The starting design is an antibody Fv modelled against a zinc-binding protein from the Asgard group of archaea.

Target: MSAKKVYILPCSGVGKVFGSIGREASYIVVNELAKEKAKISCLPLVVKGKKELIDDIKDNHVIVVDGCPAKCSYNDVKAATGKEPEGQFLSTEVVKYNRDLKPEPNILPMGDNAKKLSRMFAENIKKKVDEILDSDKKGDE

Starting design: VH: EVQLVESGGGLVQPGGSLRLSCAASGFTFSLYSMNWVRQAPGKGLEWVSWISTNSIYSYYADSVKGRFTISRDNAKNSLSLQMNSLRDEDTAVYYCAREVDPFEPGSEDVWGQGTTVTVSS VL: DIQMTQSPSSVSASVGDRVTITCRASQGIDNFLAWYQQKPGKAPKFLIYAGSNLASGVPSRFSGSGSGTDFTLTISSLQPEDFATYYCLQDLYAPYTFGGGTKVEIK

Predicted starting complex, target first:
Amino acid sequence: MSAKKVYILPCSGVGKVFGSIGREASYIVVNELAKEKAKISCLPLVVKGKKELIDDIKDNHVIVVDGCPAKCSYNDVKAATGKEPEGQFLSTEVVKYNRDLKPEPNILPMGDNAKKLSRMFAENIKKKVDEILDSDKKGDE
Amino acid sequence: EVQLVESGGGLVQPGGSLRLSCAASGFTFSLYSMNWVRQAPGKGLEWVSWISTNSIYSYYADSVKGRFTISRDNAKNSLSLQMNSLRDEDTAVYYCAREVDPFEPGSEDVWGQGTTVTVSS
Amino acid sequence: DIQMTQSPSSVSASVGDRVTITCRASQGIDNFLAWYQQKPGKAPKFLIYAGSNLASGVPSRFSGSGSGTDFTLTISSLQPEDFATYYCLQDLYAPYTFGGGTKVEIK
Repeated sequence: MSAKKVYILPCSGVGKVFGSIGREASYIVVNELAKEKAKISCLPLVVKGKKELIDDIKDNHVIVVDGCPAKCSYNDVKAATGKEPEGQFLSTEVVKYNRDLKPEPNILPMGDNAKKLSRMFAENIKKKVDEILDSDKKGDE
Repeated sequence: EVQLVESGGGLVQPGGSLRLSCAASGFTFSLYSMNWVRQAPGKGLEWVSWISTNSIYSYYADSVKGRFTISRDNAKNSLSLQMNSLRDEDTAVYYCAREVDPFEPGSEDVWGQGTTVTVSS
Repeated sequence: DIQMTQSPSSVSASVGDRVTITCRASQGIDNFLAWYQQKPGKAPKFLIYAGSNLASGVPSRFSGSGSGTDFTLTISSLQPEDFATYYCLQDLYAPYTFGGGTKVEIK
């Protein structure tokens, strides 16, 4: 039986750098910091209710990543799966805290400060991934 | 109903300490960052402190940095403000406030009724 | 820290008047600007978020405009219940900062 993984489900928010920070951080987690432990999917497929995806999300852990206070990822995942996410991250919070790294407004390519904020955000998400999976090992004991 | 209820205010001497608490109900507390805001008698509003939804980040106004500590317990739906080394200028009504969701249609903030802190010799 | 300069500090007006209050940020805050109304002895009431969006239950006579550094709250036709003190707040970067307030008084 395969170990559970952690879905990282970023909001699709376009047109604002805050959404870009959330998505970039999610890719850093899945491709670098927690490769093999985390997987990613797109929110439109979750909203559409694709059965195989919804079933897989229900069988695994969930972290939602939102790029704005509307909390689109949290709300859509909850509505589609009935599942309470084990972690919730809002990219505007990393920006609010790190005022010396004012993110550039451009979204493609991302500016240097936005890239730095994305990596800092990814480290926080990665830490939560590890906490969730460590709780699985404790539950197995 | 959505509610925030502050407690823990009172009269304290300069240099003393108080701990304010804020009990939340009627909403999913863990989804919202939280603030403390104060208002001295006859004065305007002053933001005091902020804490992120997951407590990873907290920030303070310069006037209270190093003396006040914000914390939250999402399992108990509670927000706290530990106030140390209190000064006369800390005399105010202290409000806890839920961060506004600017993208939810018809968004509504929530403020408590306030708790009064008086720092006097 | 971002300084929020609010003007005027007070305005005397009659019922039915158009009232305009301005708020200027010392640096760009995108649209992260809120407006609050406060009556004596009461907690502040949320009016406008993200520069221009009405909060739930706020009458349409209130409107907000602006982005970047210059923001305006307009009351198109002042009503008796609108006599209060109004505050702007920037909430893009901590520490969040309020404007000094504008007291709207009956003439």

All structures and binding effects here come from calculation, not experiment. Binder residues carry H: or L: for the heavy or light chain, target residues have no prefix, and numbering is sequential along each chain.

The Fv sits over the target helix spanning Thr92 to Tyr97. CDR-H2 lies against Glu93 and Tyr97, while H:Trp50, H:Glu99 and L:Tyr96 gather around Lys96. CDR-H3 meets the loop from Cys68 to Ala70, and the light chain forms salt bridges with Lys16 and Arg99. Each design is made from, and compared with, the best one so far, called the template.

What does H:N54S + L:Y96W do? H:Asn54 only grazes Gln88, Phe89 and Glu93, while L:Tyr96 lies against Lys96 and hydrogen-bonds to it.

Result: Predicted affinity decreases sharply, and the binder cannot be placed reliably. Tryptophan is bulkier than tyrosine and lacks its hydroxyl, which may matter beside Lys96, but either mutation could be responsible.

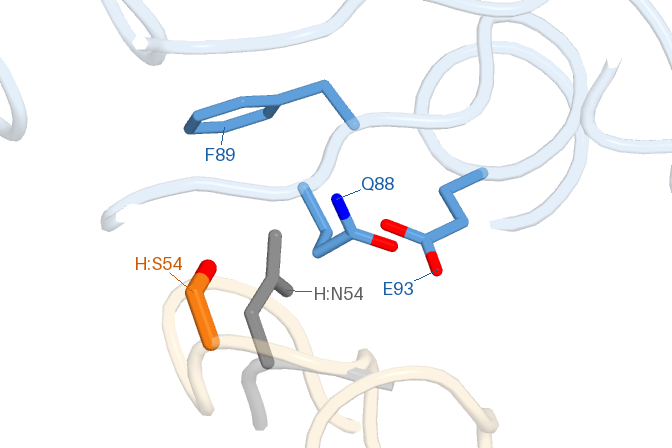
H:N54S near Gln88, Phe89 and Glu93, with the old side chain gray, the new one orange and target residues blue. Dashes in these pictures mark polar contacts in a single prediction; the description keeps to bonds found in a majority of the models.

What if L:Y96R alone replaces the tyrosine that contacts and hydrogen-bonds to Lys96?

Result: The design underperforms in silico and has no dependable pose. Arginine removes the aromatic ring and would bring a positive charge up to a lysine, probably a poor match.

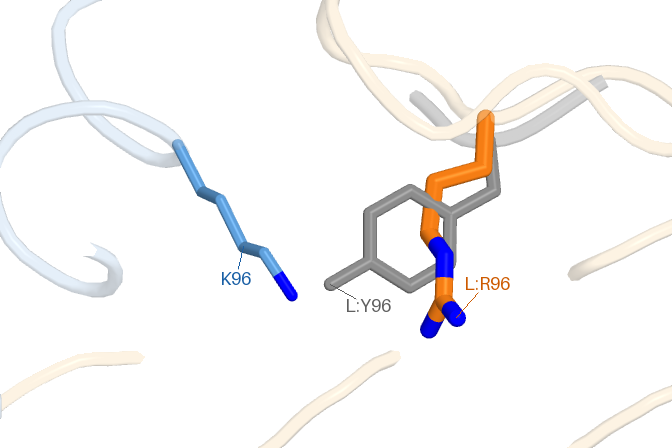
L:Y96R laid onto the template's pose, beside Lys96.

How does H:T53Y + H:P102D fare? H:Thr53 hydrogen-bonds to Glu93 through both backbone and side chain, and H:Pro102 rests on Pro69.

Result: The calculation strongly disfavors the pair and settles on no clear binding mode. Tyrosine may be too long to reproduce threonine's hydrogen bond, and aspartate may suit the nonpolar Pro69 poorly; the two effects cannot be separated.

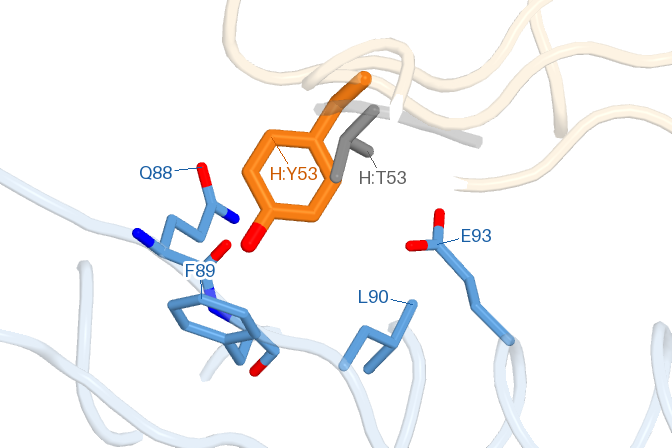
H:T53Y laid onto the template's pose, with Gln88, Phe89, Leu90 and Glu93.

What follows from H:D101Y, where the aspartate touches Pro69 and hydrogen-bonds to the backbone of Ala70?

Result: By the model, this design is less likely to bind, and its placement is uncertain. A large ring may be unable to take over aspartate's polar contact or its role in shaping CDR-H3.

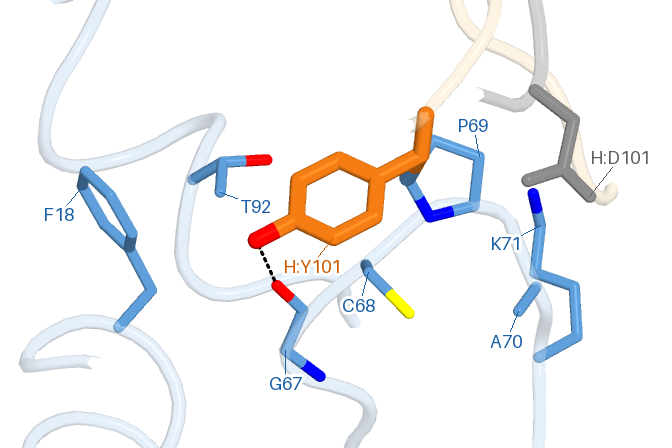
H:D101Y beside Phe18, Thr92 and the target loop from Gly67 to Lys71.

What happens with H:L31N? The CDR-H1 leucine leans on Lys71 and Tyr74, and its backbone hydrogen-bonds to Lys71.

Result: A large decrease in predicted affinity follows, with no trustworthy pose. Asparagine is similar in size but polar, so the lysine's carbon chain and the tyrosine ring may need a hydrophobic partner.

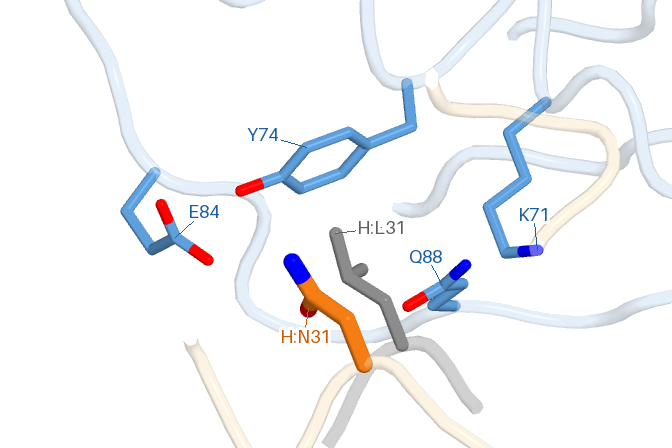
H:L31N laid onto the template's pose, with Lys71, Tyr74, Glu84 and Gln88.

How does H:P102W + L:A94V compare with the template? H:Pro102 sits against Pro69, and L:Ala94 in CDR-L3 shares a backbone-to-backbone hydrogen bond with Lys96.

Result: The modelled interface improves, and both mutations enter the template. The new residues keep those contacts, and L:Tyr93 now reaches Lys96, although H:Tyr59 releases Arg99 and L:Leu92 leaves Phe18. Larger nonpolar side chains may fill the interface better, but neither can be credited alone.

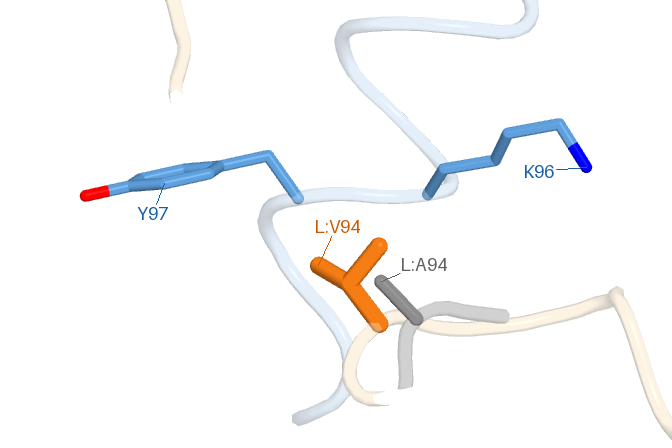
L:A94V with Lys96 and Tyr97.

What is the effect of L:N31D + L:D91Q? L:Asn31 in CDR-L1 just brushes Lys16, and L:Asp91 in CDR-L3 hydrogen-bonds to Lys96 through its backbone.

Result: Predicted affinity is essentially unchanged, so the template stays. L:Asp31 forms a salt bridge with Lys16, and L:Gln91 keeps the backbone bond. The bridge may add little because Lys16 already has a partner in L:Asp30, or the mutations may offset each other.

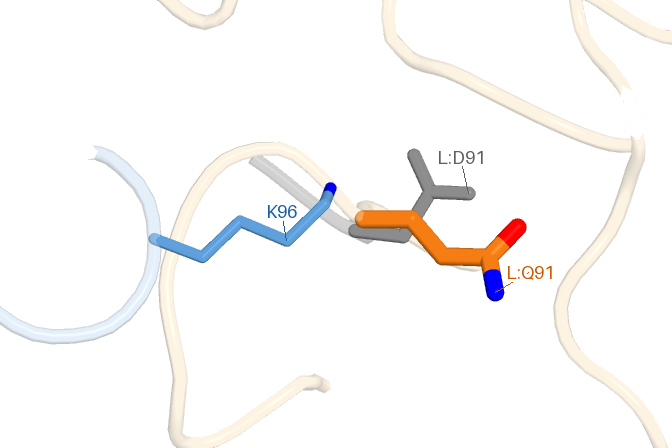
L:D91Q beside Lys96.

What about H:S33E, at a CDR-H1 serine that scarcely reaches Glu93?

Result: The calculation favors it, and it is carried forward. The glutamate forms a salt bridge with Lys96, which apparently outweighs pressing against the like-charged Glu93. Elsewhere, H:Trp102 gains a backbone hydrogen bond with Pro69 and H:Tyr59 regains its bond to Arg99, while L:Asp91 loses its bond to Lys96.

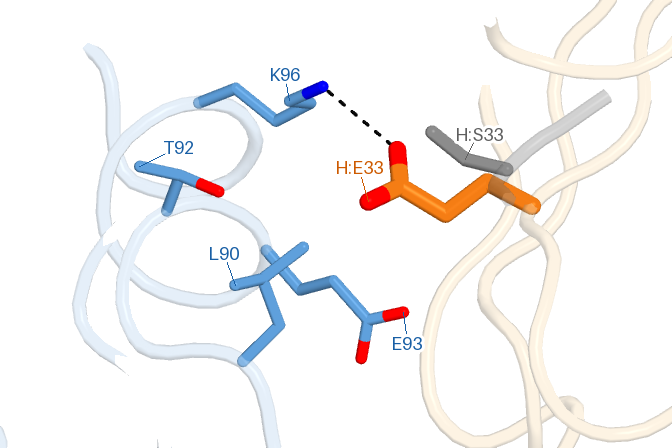
H:S33E with Leu90, Thr92, Glu93 and Lys96.

Where does H:Y57W + L:Y96S lead? H:Tyr57 in CDR-H2 lies along the helix at Val94 and Tyr97 and hydrogen-bonds to Asn124, while L:Tyr96 holds Lys96.

Result: The design underperforms heavily in silico, leaving no reliable structure to inspect. Serine is probably too short to replace tyrosine against Lys96, though the tryptophan may also contribute.

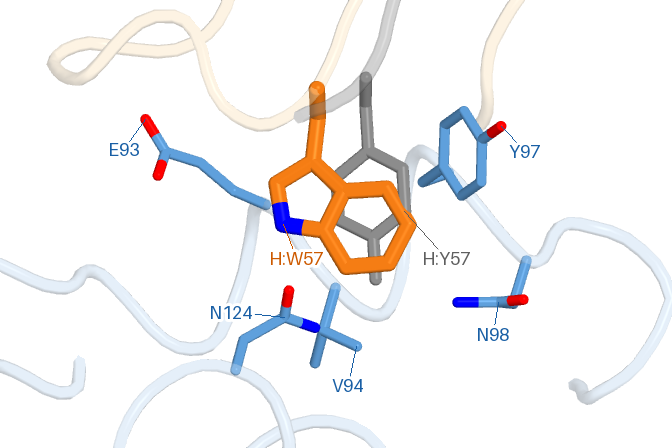
H:Y57W with Glu93, Val94, Tyr97, Asn98 and Asn124.

What does H:G106D change, given that this CDR-H3 glycine makes no lasting contact with the target?

Result: Predicted affinity increases, and the design becomes the template. The aspartate has no lasting contact either, so contacts do not explain the gain. It might restrain the loop or complement the target's lysines from a distance.

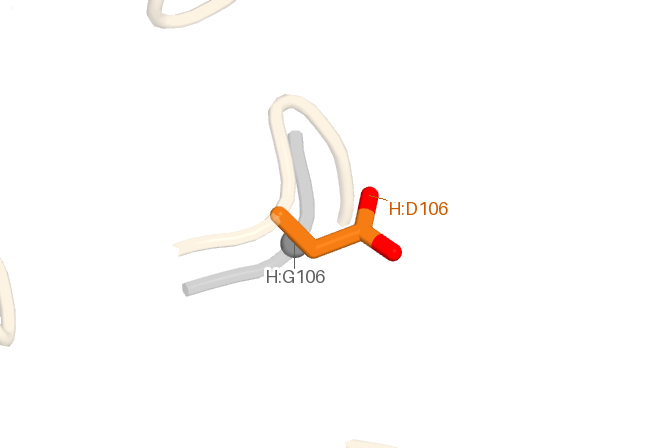
H:G106D, with no target residue close enough to draw.

What does H:S55E change, at a CDR-H2 serine that also lacks a stable target contact?

Result: The calculation has no real preference, and the mutation is not kept. The glutamate finds no partner, suggesting that added negative charge does not help everywhere.

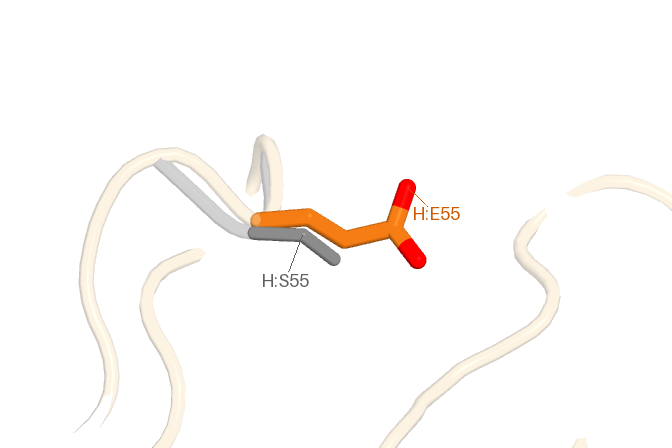
H:S55E, with no target residue near enough to show.

How does H:D101G turn out, now that the aspartate only skims Pro69 and Ala70?

Result: The modelled interface deteriorates severely. Glycine hardly meets Pro69, and the neighboring H:Trp102 loses its backbone bond with Pro69 and its contact with Ala70, although H:Phe103 gains Cys68. Since tyrosine is also disfavored here, aspartate may help hold CDR-H3 in shape.

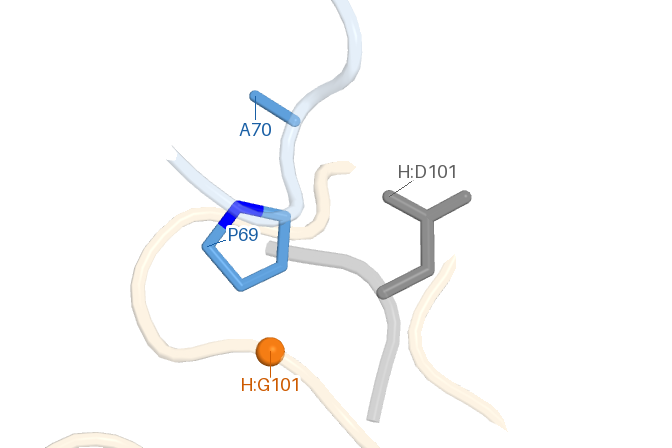
H:D101G beside Pro69 and Ala70.

What comes of H:Y57W + L:D91G? H:Tyr57 contacts Val94 and Tyr97 and hydrogen-bonds to Asn124, while L:Asp91 now has only a marginal contact with Lys96.

Result: The model finds this design much less likely to bind. Tryptophan spreads onto Glu93 and Phe121 but loses the Asn124 hydrogen bond, and H:Tyr59 parts from Arg99. The bigger ring may displace its neighbors, or glycine, still marginal at Lys96, may loosen CDR-L3.

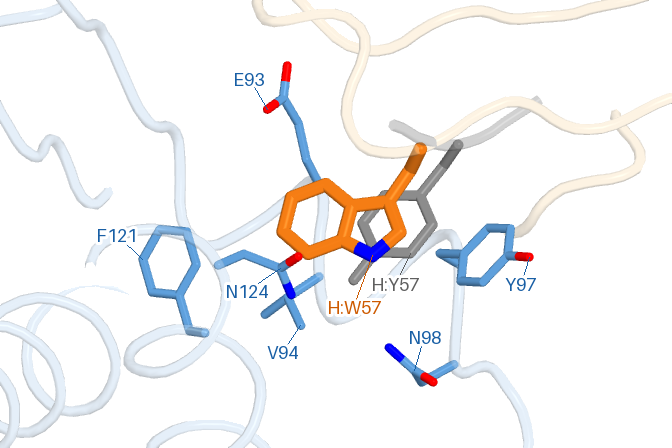
H:Y57W among Glu93, Val94, Tyr97, Phe121 and Asn124.

How does the model treat H:S58E, at a CDR-H2 serine in faint contact with Tyr97?

Result: Predicted affinity holds about level, and the template is retained. The glutamate likewise only grazes Tyr97 and is probably too peripheral to matter. A new backbone hydrogen bond from H:Ser30 to Gln88 brings no evident benefit.

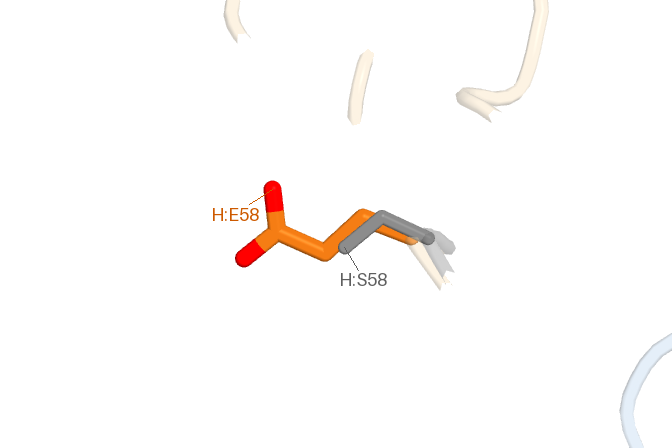
H:S58E, with no target residue within drawing range.

What happens when L:Q27D replaces the CDR-L1 glutamine that hydrogen-bonds to Lys102?

Result: The mutation is disfavored by the calculation, even though aspartate forms a salt bridge with Lys102. Among other shifts, H:Trp50 leaves Tyr97 and H:Trp102 loses its backbone bond with Pro69. The shorter side chain may reach the lysine only at some cost to the central contacts.

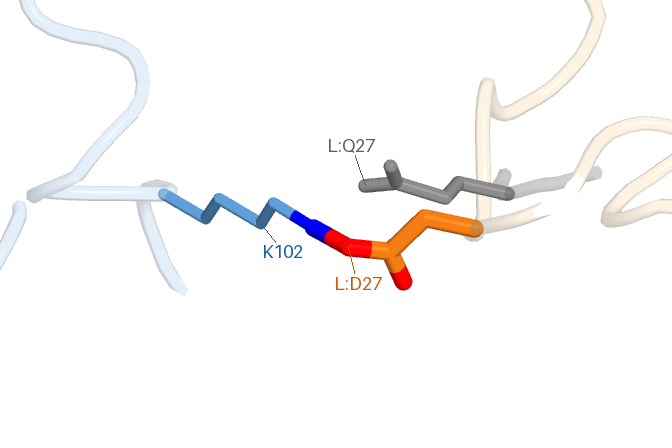
L:Q27D beside Lys102.

How does H:L31W + L:Y96Q perform? H:Leu31 now rests on Tyr74 and Gln88, and L:Tyr96 still flanks and hydrogen-bonds to Lys96.

Result: Predicted affinity decreases steeply. H:Trp31 adds contact with Lys71 and a hydrogen bond to Gln88, but L:Gln96 scarcely reaches Lys96, which gains a salt bridge with L:Asp91. H:Trp102 also comes away from Cys68 and Pro69. Losing the tyrosine is a plausible cause, given the other designs that replace it, but it is not isolated here.

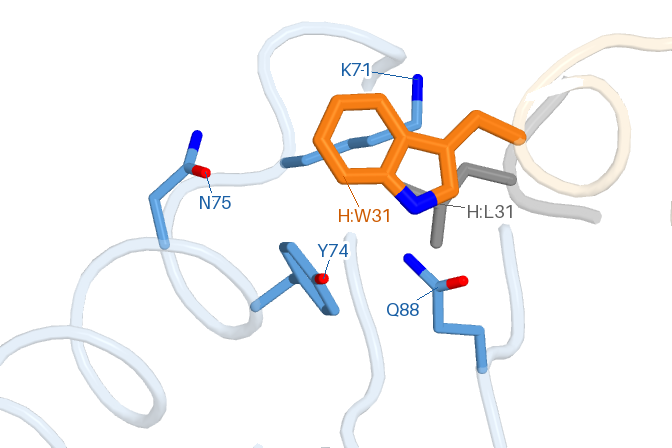
H:L31W with Lys71, Tyr74, Asn75 and Gln88.

What does H:E33S do, restoring serine where glutamate sits against Glu93 and pairs with Lys96?

Result: The modelled interface deteriorates. Serine makes only faint contact with Glu93, the salt bridge disappears, and H:Trp50 slips off Lys96 and Tyr97. New contacts at Lys71, Gln88 and Phe89 apparently do not compensate, which supports the value of an acid beside Lys96.

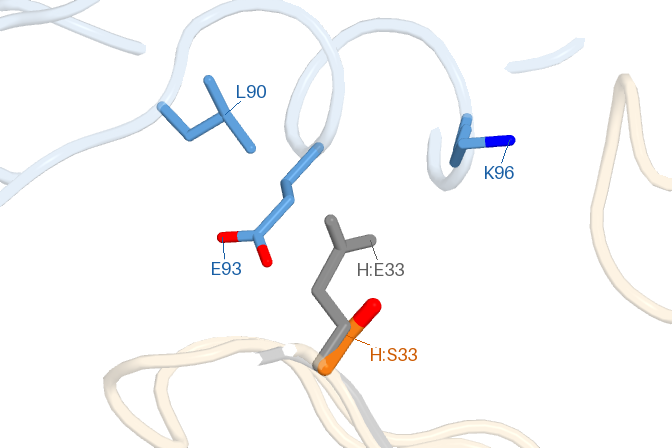
H:E33S with Leu90, Glu93 and Lys96.

The best design overall carries H:S33E + H:P102W + H:G106D + L:A94V. It far outperforms the starting design in silico, and its interface is predicted with confidence.

Final design: VH: EVQLVESGGGLVQPGGSLRLSCAASGFTFSLYEMNWVRQAPGKGLEWVSWISTNSIYSYYADSVKGRFTISRDNAKNSLSLQMNSLRDEDTAVYYCAREVDWFEPDSEDVWGQGTTVTVSS VL: DIQMTQSPSSVSASVGDRVTITCRASQGIDNFLAWYQQKPGKAPKFLIYAGSNLASGVPSRFSGSGSGTDFTLTISSLQPEDFATYYCLQDLYVPYTFGGGTKVEIK

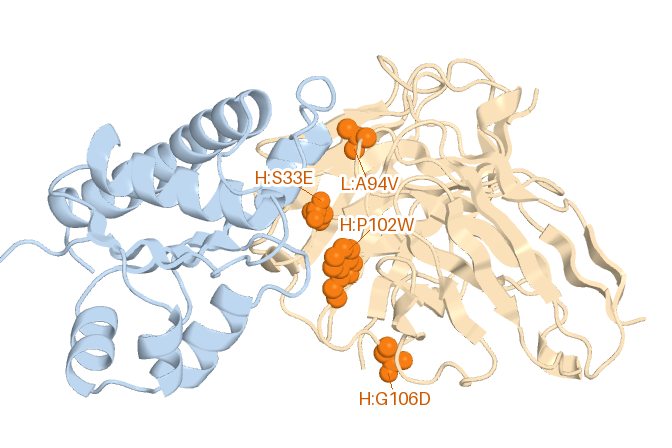
The whole final complex, with the target pale blue, the binder pale orange and side chains that differ from the start as orange spheres.

The predictions favor a binder that surrounds the target's Lys96 with acids at H:Glu33 and H:Glu99, aromatic rings at H:Trp50 and L:Tyr96, and a backbone hydrogen bond from L:Val94. Along the same helix, the small hydroxyl side chain of H:Thr53 meets Glu93, while H:Tyr57 and H:Tyr59 cover Tyr97 and hydrogen-bond to Asn124 and Arg99, respectively.

Beyond that helix, they favor hydrophobic H:Leu31 against Tyr74, and H:Trp102 over Cys68 to Ala70, although that tryptophan is introduced only together with L:Val94. They also favor H:Asp101 and H:Asp106, despite little or no direct contact.

By the model, the main things to avoid are replacing L:Tyr96, exchanging H:Asp101 for glycine or a bulky ring, and putting polar asparagine in place of H:Leu31. Tryptophan in place of H:Tyr57 and tyrosine in place of H:Thr53 are suspect too, though tested only in pairs. Extra acids near Lys16 or Lys102, or at the edge of CDR-H2, bring no predicted gain, even when they form a salt bridge.